Target, glutaredoxin: MSQVVVYSSDWCPYCMRAKALLEKKGVAFEEIKVDGKPQVRAEMAQKAGRTSVPQIWIGTRHIGGCDDLFALERAGKLDALLSA

Starting binder, a nanobody: QVQLVESGGGLVQAGGSLRLSCAASGLADDDYVAAWFRRAPGKEREFVAAISWRGRLIYYADSVKGRFTISRDHAKNTVSLQMNSLRPEDTAVYYCAAIPIVPSDENSDADDIIYWGQGTRVTVSA

This is the structural model for those sequences.
Amino acid sequence: MSQVVVYSSDWCPYCMRAKALLEKKGVAFEEIKVDGKPQVRAEMAQKAGRTSVPQIWIGTRHIGGCDDLFALERAGKLDALLSA
Amino acid sequence: QVQLVESGGGLVQAGGSLRLSCAASGLADDDYVAAWFRRAPGKEREFVAAISWRGRLIYYADSVKGRFTISRDHAKNTVSLQMNSLRPEDTAVYYCAAIPIVPSDENSDADDIIYWGQGTRVTVSA
Repeated sequence: MSQVVVYSSDWCPYCMRAKALLEKKGVAFEEIKVDGKPQVRAEMAQKAGRTSVPQIWIGTRHIGGCDDLFALERAGKLDALLSA
Repeated sequence: QVQLVESGGGLVQAGGSLRLSCAASGLADDDYVAAWFRRAPGKEREFVAAISWRGRLIYYADSVKGRFTISRDHAKNTVSLQMNSLRPEDTAVYYCAAIPIVPSDENSDADDIIYWGQGTRVTVSA
């Protein structure tokens, strides 16, 4: 199974939404908090090309944010990515 | 139609306890993150606690850690907030919230919808 990483902030409904979908699927993920950590937020922005949270990776693949994760789920493609 | 109905609010003396409940309908038990927010007079809503369906993701605001406990009853599709060691600054209207994790129609701009209950008032007297 590929490693899943989620950049998030403490109180962000989209972050909670994304993490809860992963939990429902039984997927472990690493959470990297950006609150009060400008260097970590800058690292995320460089890697993702975006400044908003959440940002999600499955292995080396940048998925995007919460909307991108749910679009994959709606299309029936997320499970295959998680198990690759 | 999603509905959230809070109960259990009231007047309590400082140091006392209350248990809030929220009954959800229109959402399956495993389709949402449950949360509590509160709004003191003249203030914006602030986060209090949240719990995922499996209960592995539990979050508390720093101001309530160690005093409040969020829990879910899956058989009844209800969410509770046990509030102990209450302080006057806990006085607020408490709102149940549901954050859906079921994908919406991809043609919809409603993916950021949080469902809110009507609120239940908690007053903590000195």

The site is largely helical. It includes a nonpolar patch at target Trp11, Pro13 and Met16, a charged stretch at Arg17, Lys19, Glu23 and Lys24, and the nearby Phe70 and Arg74. All structures and binding outcomes here are computed, not measured.

Numbering is sequential along each chain and follows no antibody scheme. Residues belong to the binder unless introduced as the target's. Each round mutates the running best, initially the starting design, and only improvements carry forward.

## Round 1

How would binding shift with R56H? Arg56, in the CDR2 loop, makes a backbone hydrogen bond to target Glu23.

Result: It would probably not shift. His56 keeps the bond and rests against Glu23, suggesting that this backbone contact tolerates a different side chain.

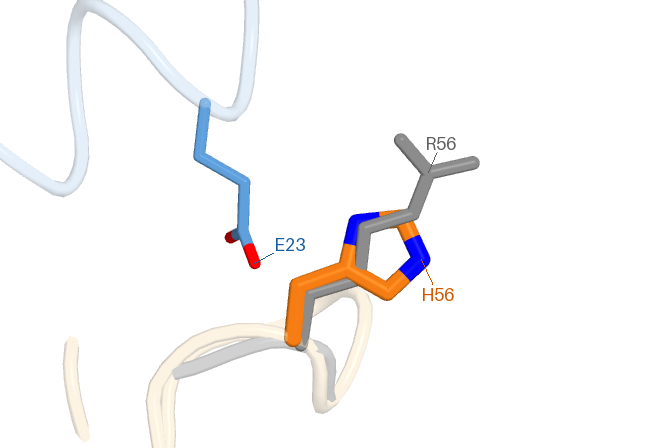
R56H beside target Glu23, with the old side chain gray, the new one orange and the target blue. The close-ups each come from a single predicted structure, whose polar contacts are dashed; the discussion ignores those that don't recur across predictions.

## Round 2

After P100Q, how well does the binder bind? The backbone of Pro100, in CDR3, hydrogen-bonds to target Arg17.

Result: Probably about as well as before. The glutamine cannot be placed reliably, so the reason is unclear.

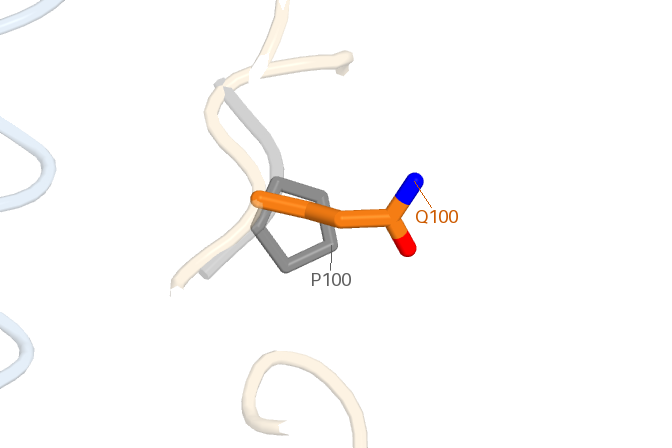
P100Q, with no target residue near enough to draw.

## Round 3

Would A50L/L57K be preferred over the running best? In CDR2, Ala50 touches target Met16, while Leu57 lies against target Lys19, Glu23 and Phe29 and makes a backbone hydrogen bond to that glutamate.

Result: No, the running best is predicted to bind better. The new contacts are uncertain. Leucine may crowd position 50, or lysine may be repelled by target Lys19.

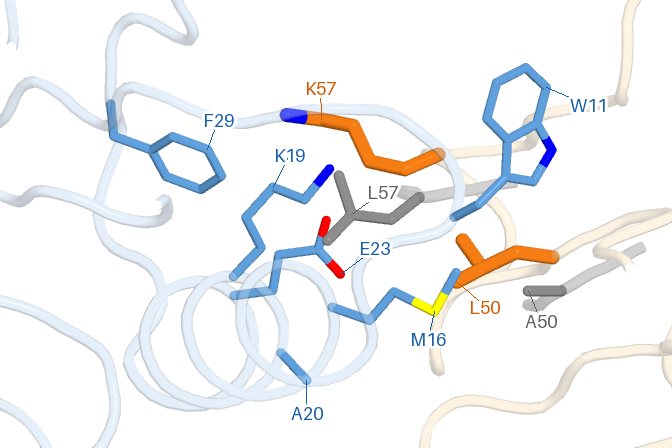
A50L/L57K among target Trp11, Met16, Lys19, Glu23 and Phe29.

## Round 4

Is R54L/L57V beneficial, detrimental or neutral? Arg54, in CDR2, holds target Glu23 through packing and hydrogen bonds, and Leu57 touches the same residue.

Result: Detrimental, by prediction. No dependable structure emerges, but valine may be too short to reach target Phe29, and leucine lacks arginine's hydrogen-bonding side chain.

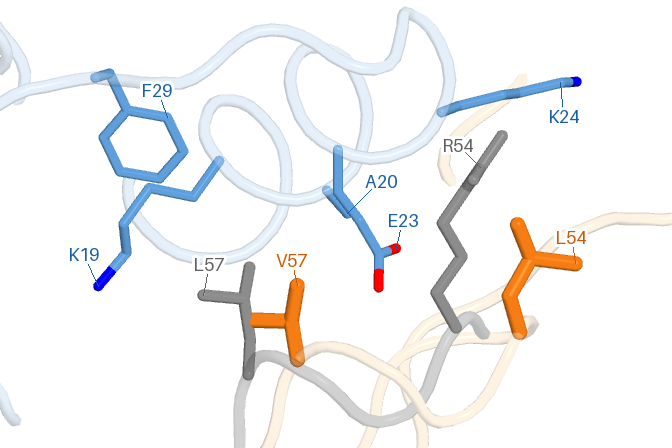
R54L/L57V near target Lys19, Glu23, Lys24 and Phe29.

## Round 5

Will I101H/D111W let the binder engage more strongly? In CDR3, Ile101 rests on target Arg17, Ala20 and Lys24, while Asp111 only grazes that arginine.

Result: No, probably less strongly. Either new ring might fit poorly, though neither has a clear position.

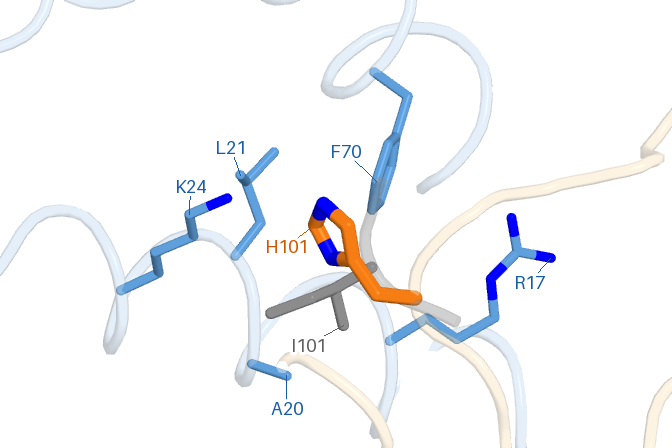
I101H among target Arg17, Ala20, Leu21, Lys24 and Phe70.

## Round 6

Is D31E/A50M/R54N an improvement or a regression? Asp31, in CDR1, forms a salt bridge with target Lys24. Ala50 and Arg54 meet target Met16 and Glu23, respectively.

Result: A predicted regression, with uncertain geometry. Like leucine earlier, methionine may overfill position 50, but neither is tested alone.

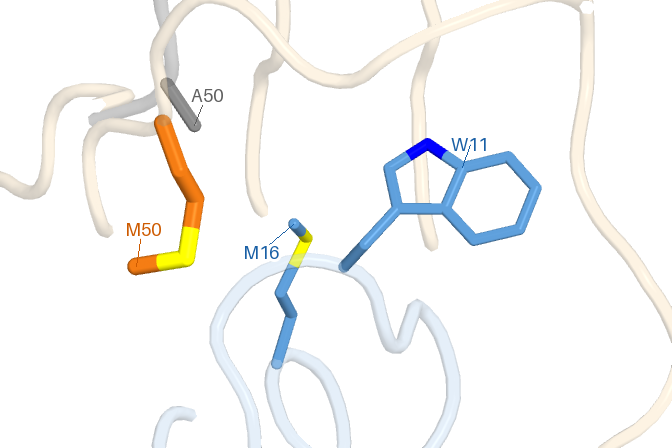
A50M beside target Trp11 and Met16.

## Round 7

How would binding shift with R54D/R56N/L57E? All three original residues hydrogen-bond to target Glu23.

Result: It would likely weaken. The contacts are unresolved, but removing two positive charges and adding two negative ones plausibly makes CDR2 repel that glutamate.

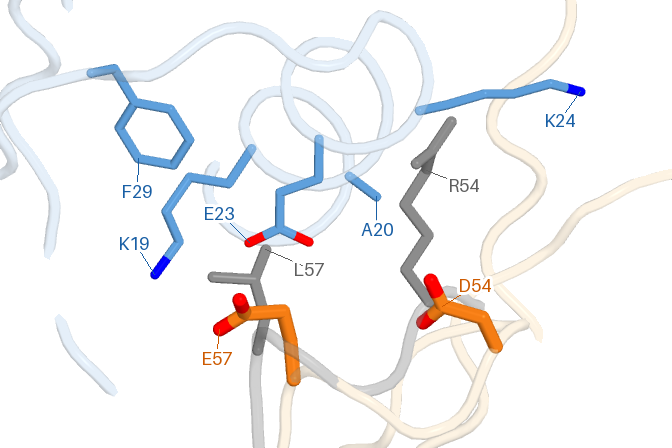
R54D/L57E near target Lys19, Glu23, Lys24 and Phe29.

## Round 8

After D31P/R54K/Y59F, how well does the binder bind? Asp31 pairs with target Lys24, and Arg54 with target Glu23. Tyr59, in CDR2, touches target Met16 and hydrogen-bonds to target Lys19.

Result: Probably less well than before. The variant's placement is doubtful, but losing the Asp31 carboxylate and Tyr59 hydroxyl could cost both target lysines their partners.

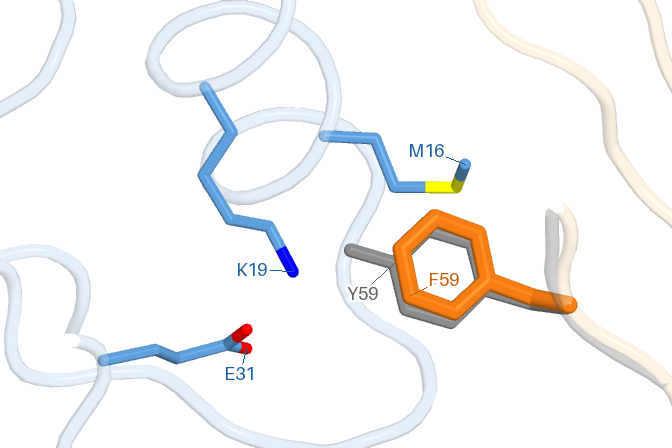
Y59F laid onto the earlier design's pose, near target Met16, Lys19 and Glu31.

## Round 9

Would R54Y/I99L be preferred over the running best? Arg54 holds target Glu23, and Ile99, in CDR3, sits against target Pro13 and Arg17.

Result: Yes, it is predicted to bind better, and both mutations carry forward. Tyr54 lies against target Glu23 and Lys24, while Leu99 keeps isoleucine's partners. Arg56 gains contacts with target Glu23, and Tyr59 with target Glu31. Asp30 and Ile101 let go of target Lys24, and Pro103 of target Glu73.

The tyrosine ring may suit the carbon stems of the charged side chains, or leucine may fit better. This round cannot separate the two.

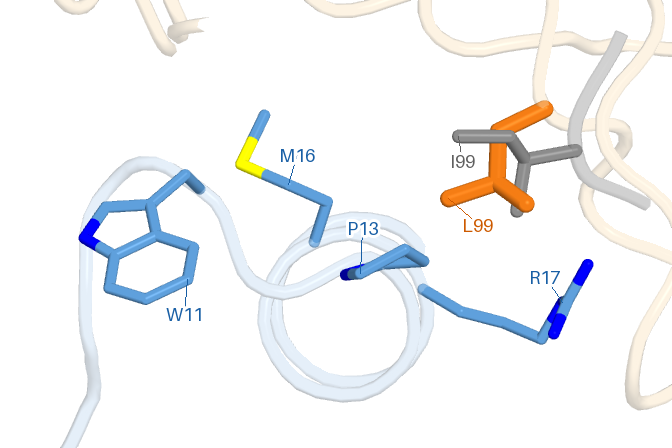
I99L among target Trp11, Pro13, Met16 and Arg17.

## Round 10

Is P100L/I101Q/A110E beneficial, detrimental or neutral? In CDR3, Pro100 now only brushes target Arg17, Ile101 touches target Ala20, and Ala110 has no stable contact.

Result: Strongly detrimental, by prediction. Replacing proline might alter the loop's shape, yet P100Q is tolerated, and without a reliable structure the cause stays open.

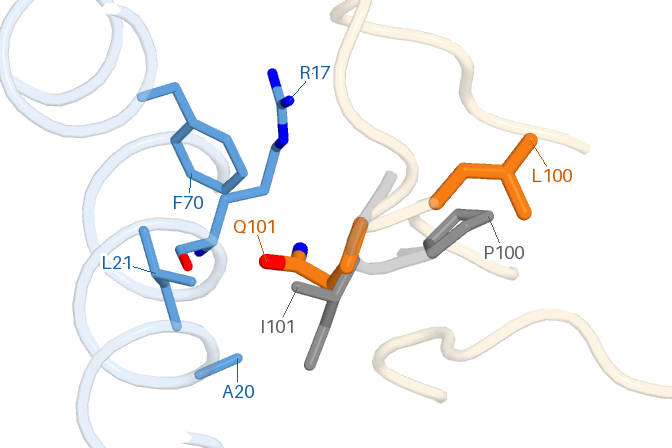
P100L/I101Q near target Arg17, Ala20, Leu21 and Phe70.

## Round 11

Will L57Q/S104G/D111A let the binder engage more strongly? Leu57 covers target Lys19, Glu23 and Phe29. In CDR3, Ser104 hydrogen-bonds to target Arg74, and Asp111 sits near the like-charged target Asp67.

Result: No, probably far less strongly. The new arrangement is uncertain. Any relief of repulsion may be outweighed by poorer nonpolar packing at 57 or a looser loop at 104.

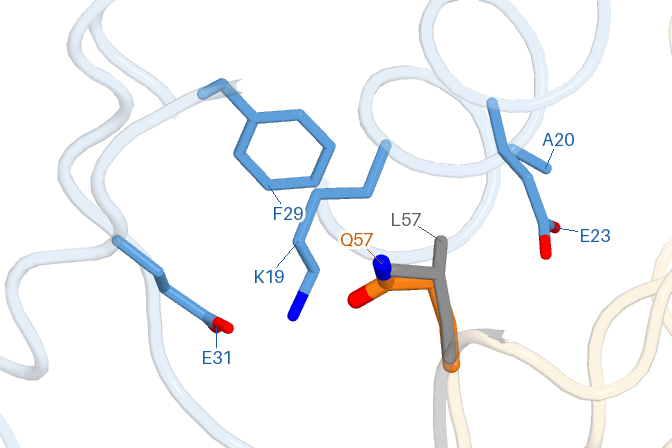
L57Q near target Lys19, Glu23, Phe29 and Glu31.

## Round 12

Is I101Q/S108A/A110E an improvement or a regression? Ile101 touches target Ala20, while Ser108 and Ala110, further along CDR3, make no lasting contact.

Result: A predicted improvement, and all three mutations carry forward. Gln101 still touches target Ala20, Ala108 has no steady partner, and Glu110 grazes target Tyr14, which loses its hydrogen bond from Asp112.

These contacts do not explain the gain. Since Round 10 shares two of the mutations, P100L becomes the suspect there, although S108A also differs.

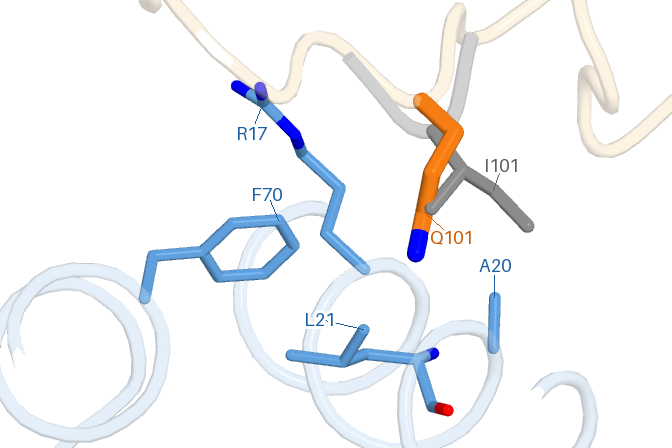
I101Q among target Arg17, Ala20, Leu21 and Phe70.

## Round 13

How would binding shift with V102Y? Val102, in CDR3, has no consistent contact with the target.

Result: It would probably strengthen greatly, and V102Y carries forward. Tyr102 hydrogen-bonds to target Lys24 and rests on target Phe70. Leu99 also reaches target Trp11, and Gln101 adds packing against target Arg17 and a hydrogen bond to its backbone.

Tyrosine apparently spans a gap that valine cannot, offering a ring to a nonpolar partner and a hydroxyl to a polar one. That anchor may settle the neighboring loop residues.

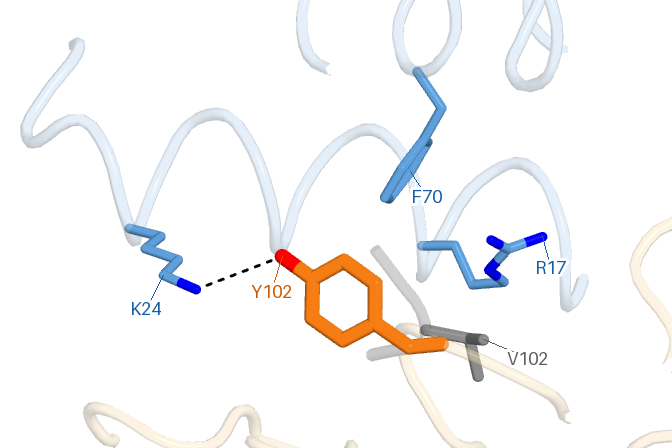
V102Y beside target Arg17, Lys24 and Phe70.

## Round 14

After L57R, how well does the binder bind? Leu57 still nestles against target Lys19, Glu23 and Phe29.

Result: Probably much less well than before. Arginine's placement is unclear, but the loss traces to this position alone. Lysine, valine, glutamate and glutamine here also appear in losing variants, suggesting that both leucine's reach and its nonpolar character matter.

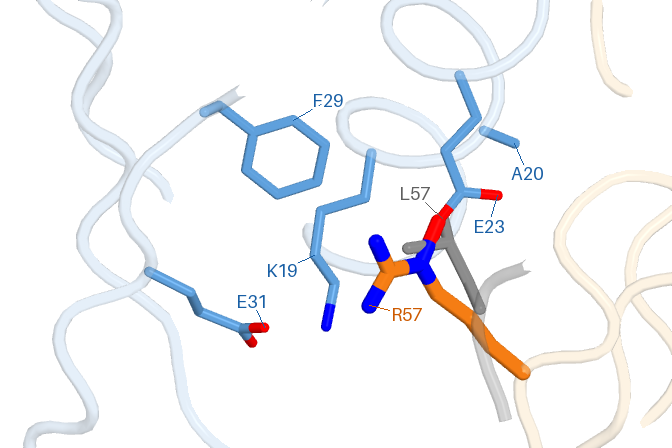
L57R near target Lys19, Glu23, Phe29 and Glu31.

## Round 15

Would L99I/E110L be preferred over the running best? Leu99 contacts target Trp11, Pro13 and Arg17, and Glu110 now lies against target Pro13 and Tyr14.

Result: No, the running best is predicted to bind far better. Leu110 keeps both partners and adds a backbone hydrogen bond to target Tyr14. However, Ile99, Ala35 and Phe37 all lose target Trp11, while Phe47 and Ala50 pick up target Met16. A looser hold on the tryptophan may outweigh the gains.

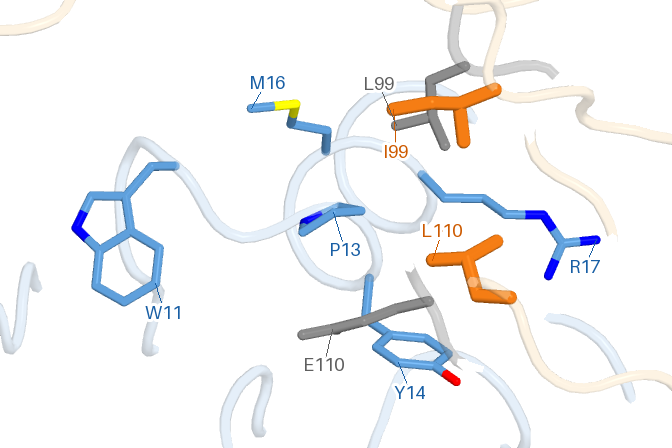
L99I/E110L among target Trp11, Pro13, Tyr14, Met16 and Arg17.

## Round 16

Is S52Y/P100W/Q101W beneficial, detrimental or neutral? Ser52, in CDR2, hydrogen-bonds to target Glu23. Pro100 skims target Arg17, which Gln101 holds through packing and hydrogen bonds.

Result: Strongly detrimental, by prediction. No trustworthy structure emerges, but three bulky aromatics may crowd the interface and disrupt those bonds.

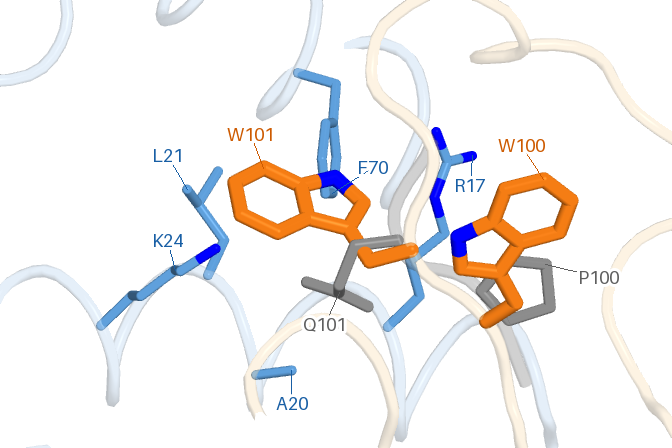
P100W/Q101W near target Arg17, Ala20, Leu21, Lys24 and Phe70.

## Round 17

Will L99I alone let the binder engage more strongly? Leu99 touches target Trp11, Pro13 and Arg17.

Result: No, probably less strongly. Ile99 touches target Pro13 and Met16. Ala35 loses target Trp11, and Gln101 and Tyr102 lose their packing against target Arg17 and Phe70, respectively.

Isoleucine branches nearer the backbone, which may shift the loop. The larger loss in Round 15 suggests that E110L adds harm there.

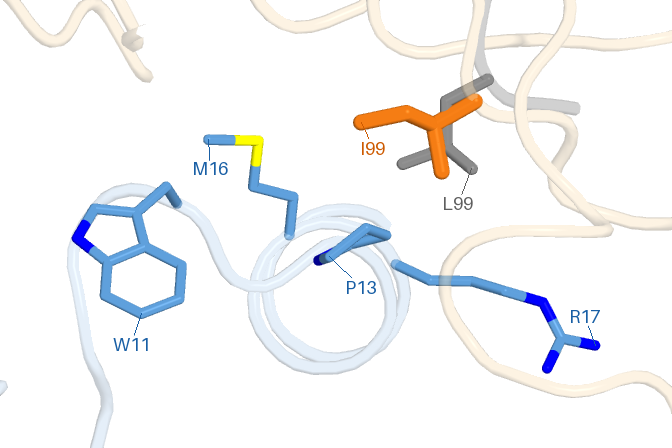
L99I among target Trp11, Pro13, Met16 and Arg17.

## Round 18

Is A35V/Y54P/I113L an improvement or a regression? Ala35, in CDR1, touches target Trp11, and Tyr54 covers target Glu23 and Lys24. Ile113, in CDR3, just reaches target Tyr14 and Arg17.

Result: A large predicted regression, with unresolved contacts. Valine may crowd the tryptophan, and proline removes an aromatic surface and may distort CDR2.

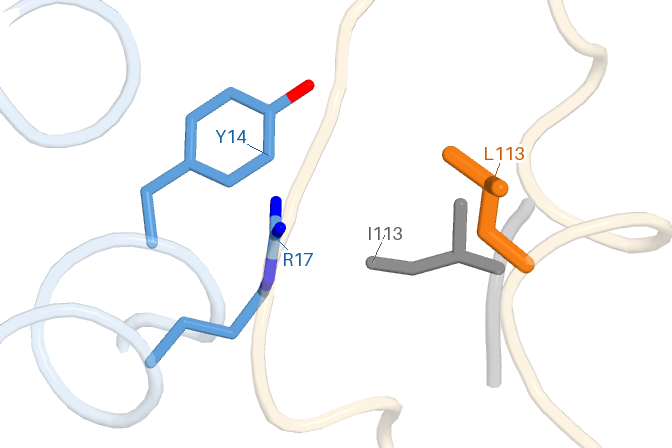
I113L laid onto the earlier design's pose, near target Tyr14 and Arg17.

## What the predictions favor

The best design comes from Round 13 and carries R54Y/I99L/I101Q/V102Y/S108A/A110E. It is predicted to bind far better than the start, with moderate confidence in its modelled interface.

Final binder: QVQLVESGGGLVQAGGSLRLSCAASGLADDDYVAAWFRRAPGKEREFVAAISWYGRLIYYADSVKGRFTISRDHAKNTVSLQMNSLRPEDTAVYYCAALPQYPSDENADEDDIIYWGQGTRVTVSA

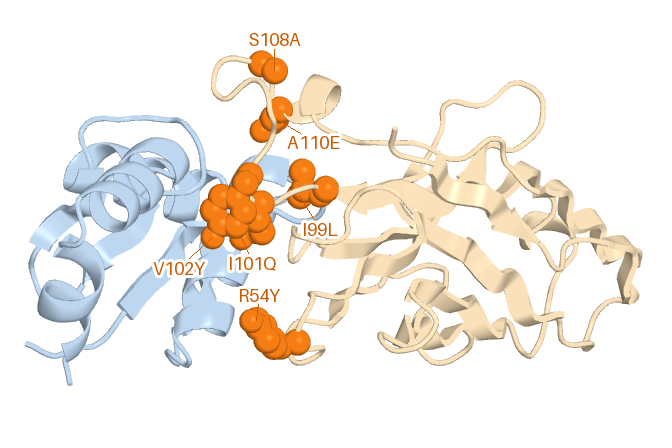
The final complex, with the target pale blue, the binder pale orange and the changed side chains as orange spheres.

Single mutations give the clearest evidence. The predictions favor tyrosine at binder position 102, bridging target Lys24 and Phe70, and leucine at 57, against target Lys19, Glu23 and Phe29. At 99 they prefer leucine to isoleucine, and it joins Ala35, Phe37, Phe47 and Ala50 around target Trp11.

Combined mutations give softer support for small side chains at 35, 50 and 52, an aromatic at 54, glutamine at 101 beside target Arg17, and glutamate at 110 beside target Pro13 and Tyr14. They also favor keeping Asp31, Ser52 and Tyr59 as polar partners for target Lys24, Glu23 and Lys19, respectively.

The predictions argue against charged, polar or shorter replacements for Leu57, an acidic CDR2 facing target Glu23, and added bulk around target Trp11 or at binder positions 100 and 101. The clearest predicted reward for a larger side chain comes at 102, where the original residue leaves nearby target surface unused.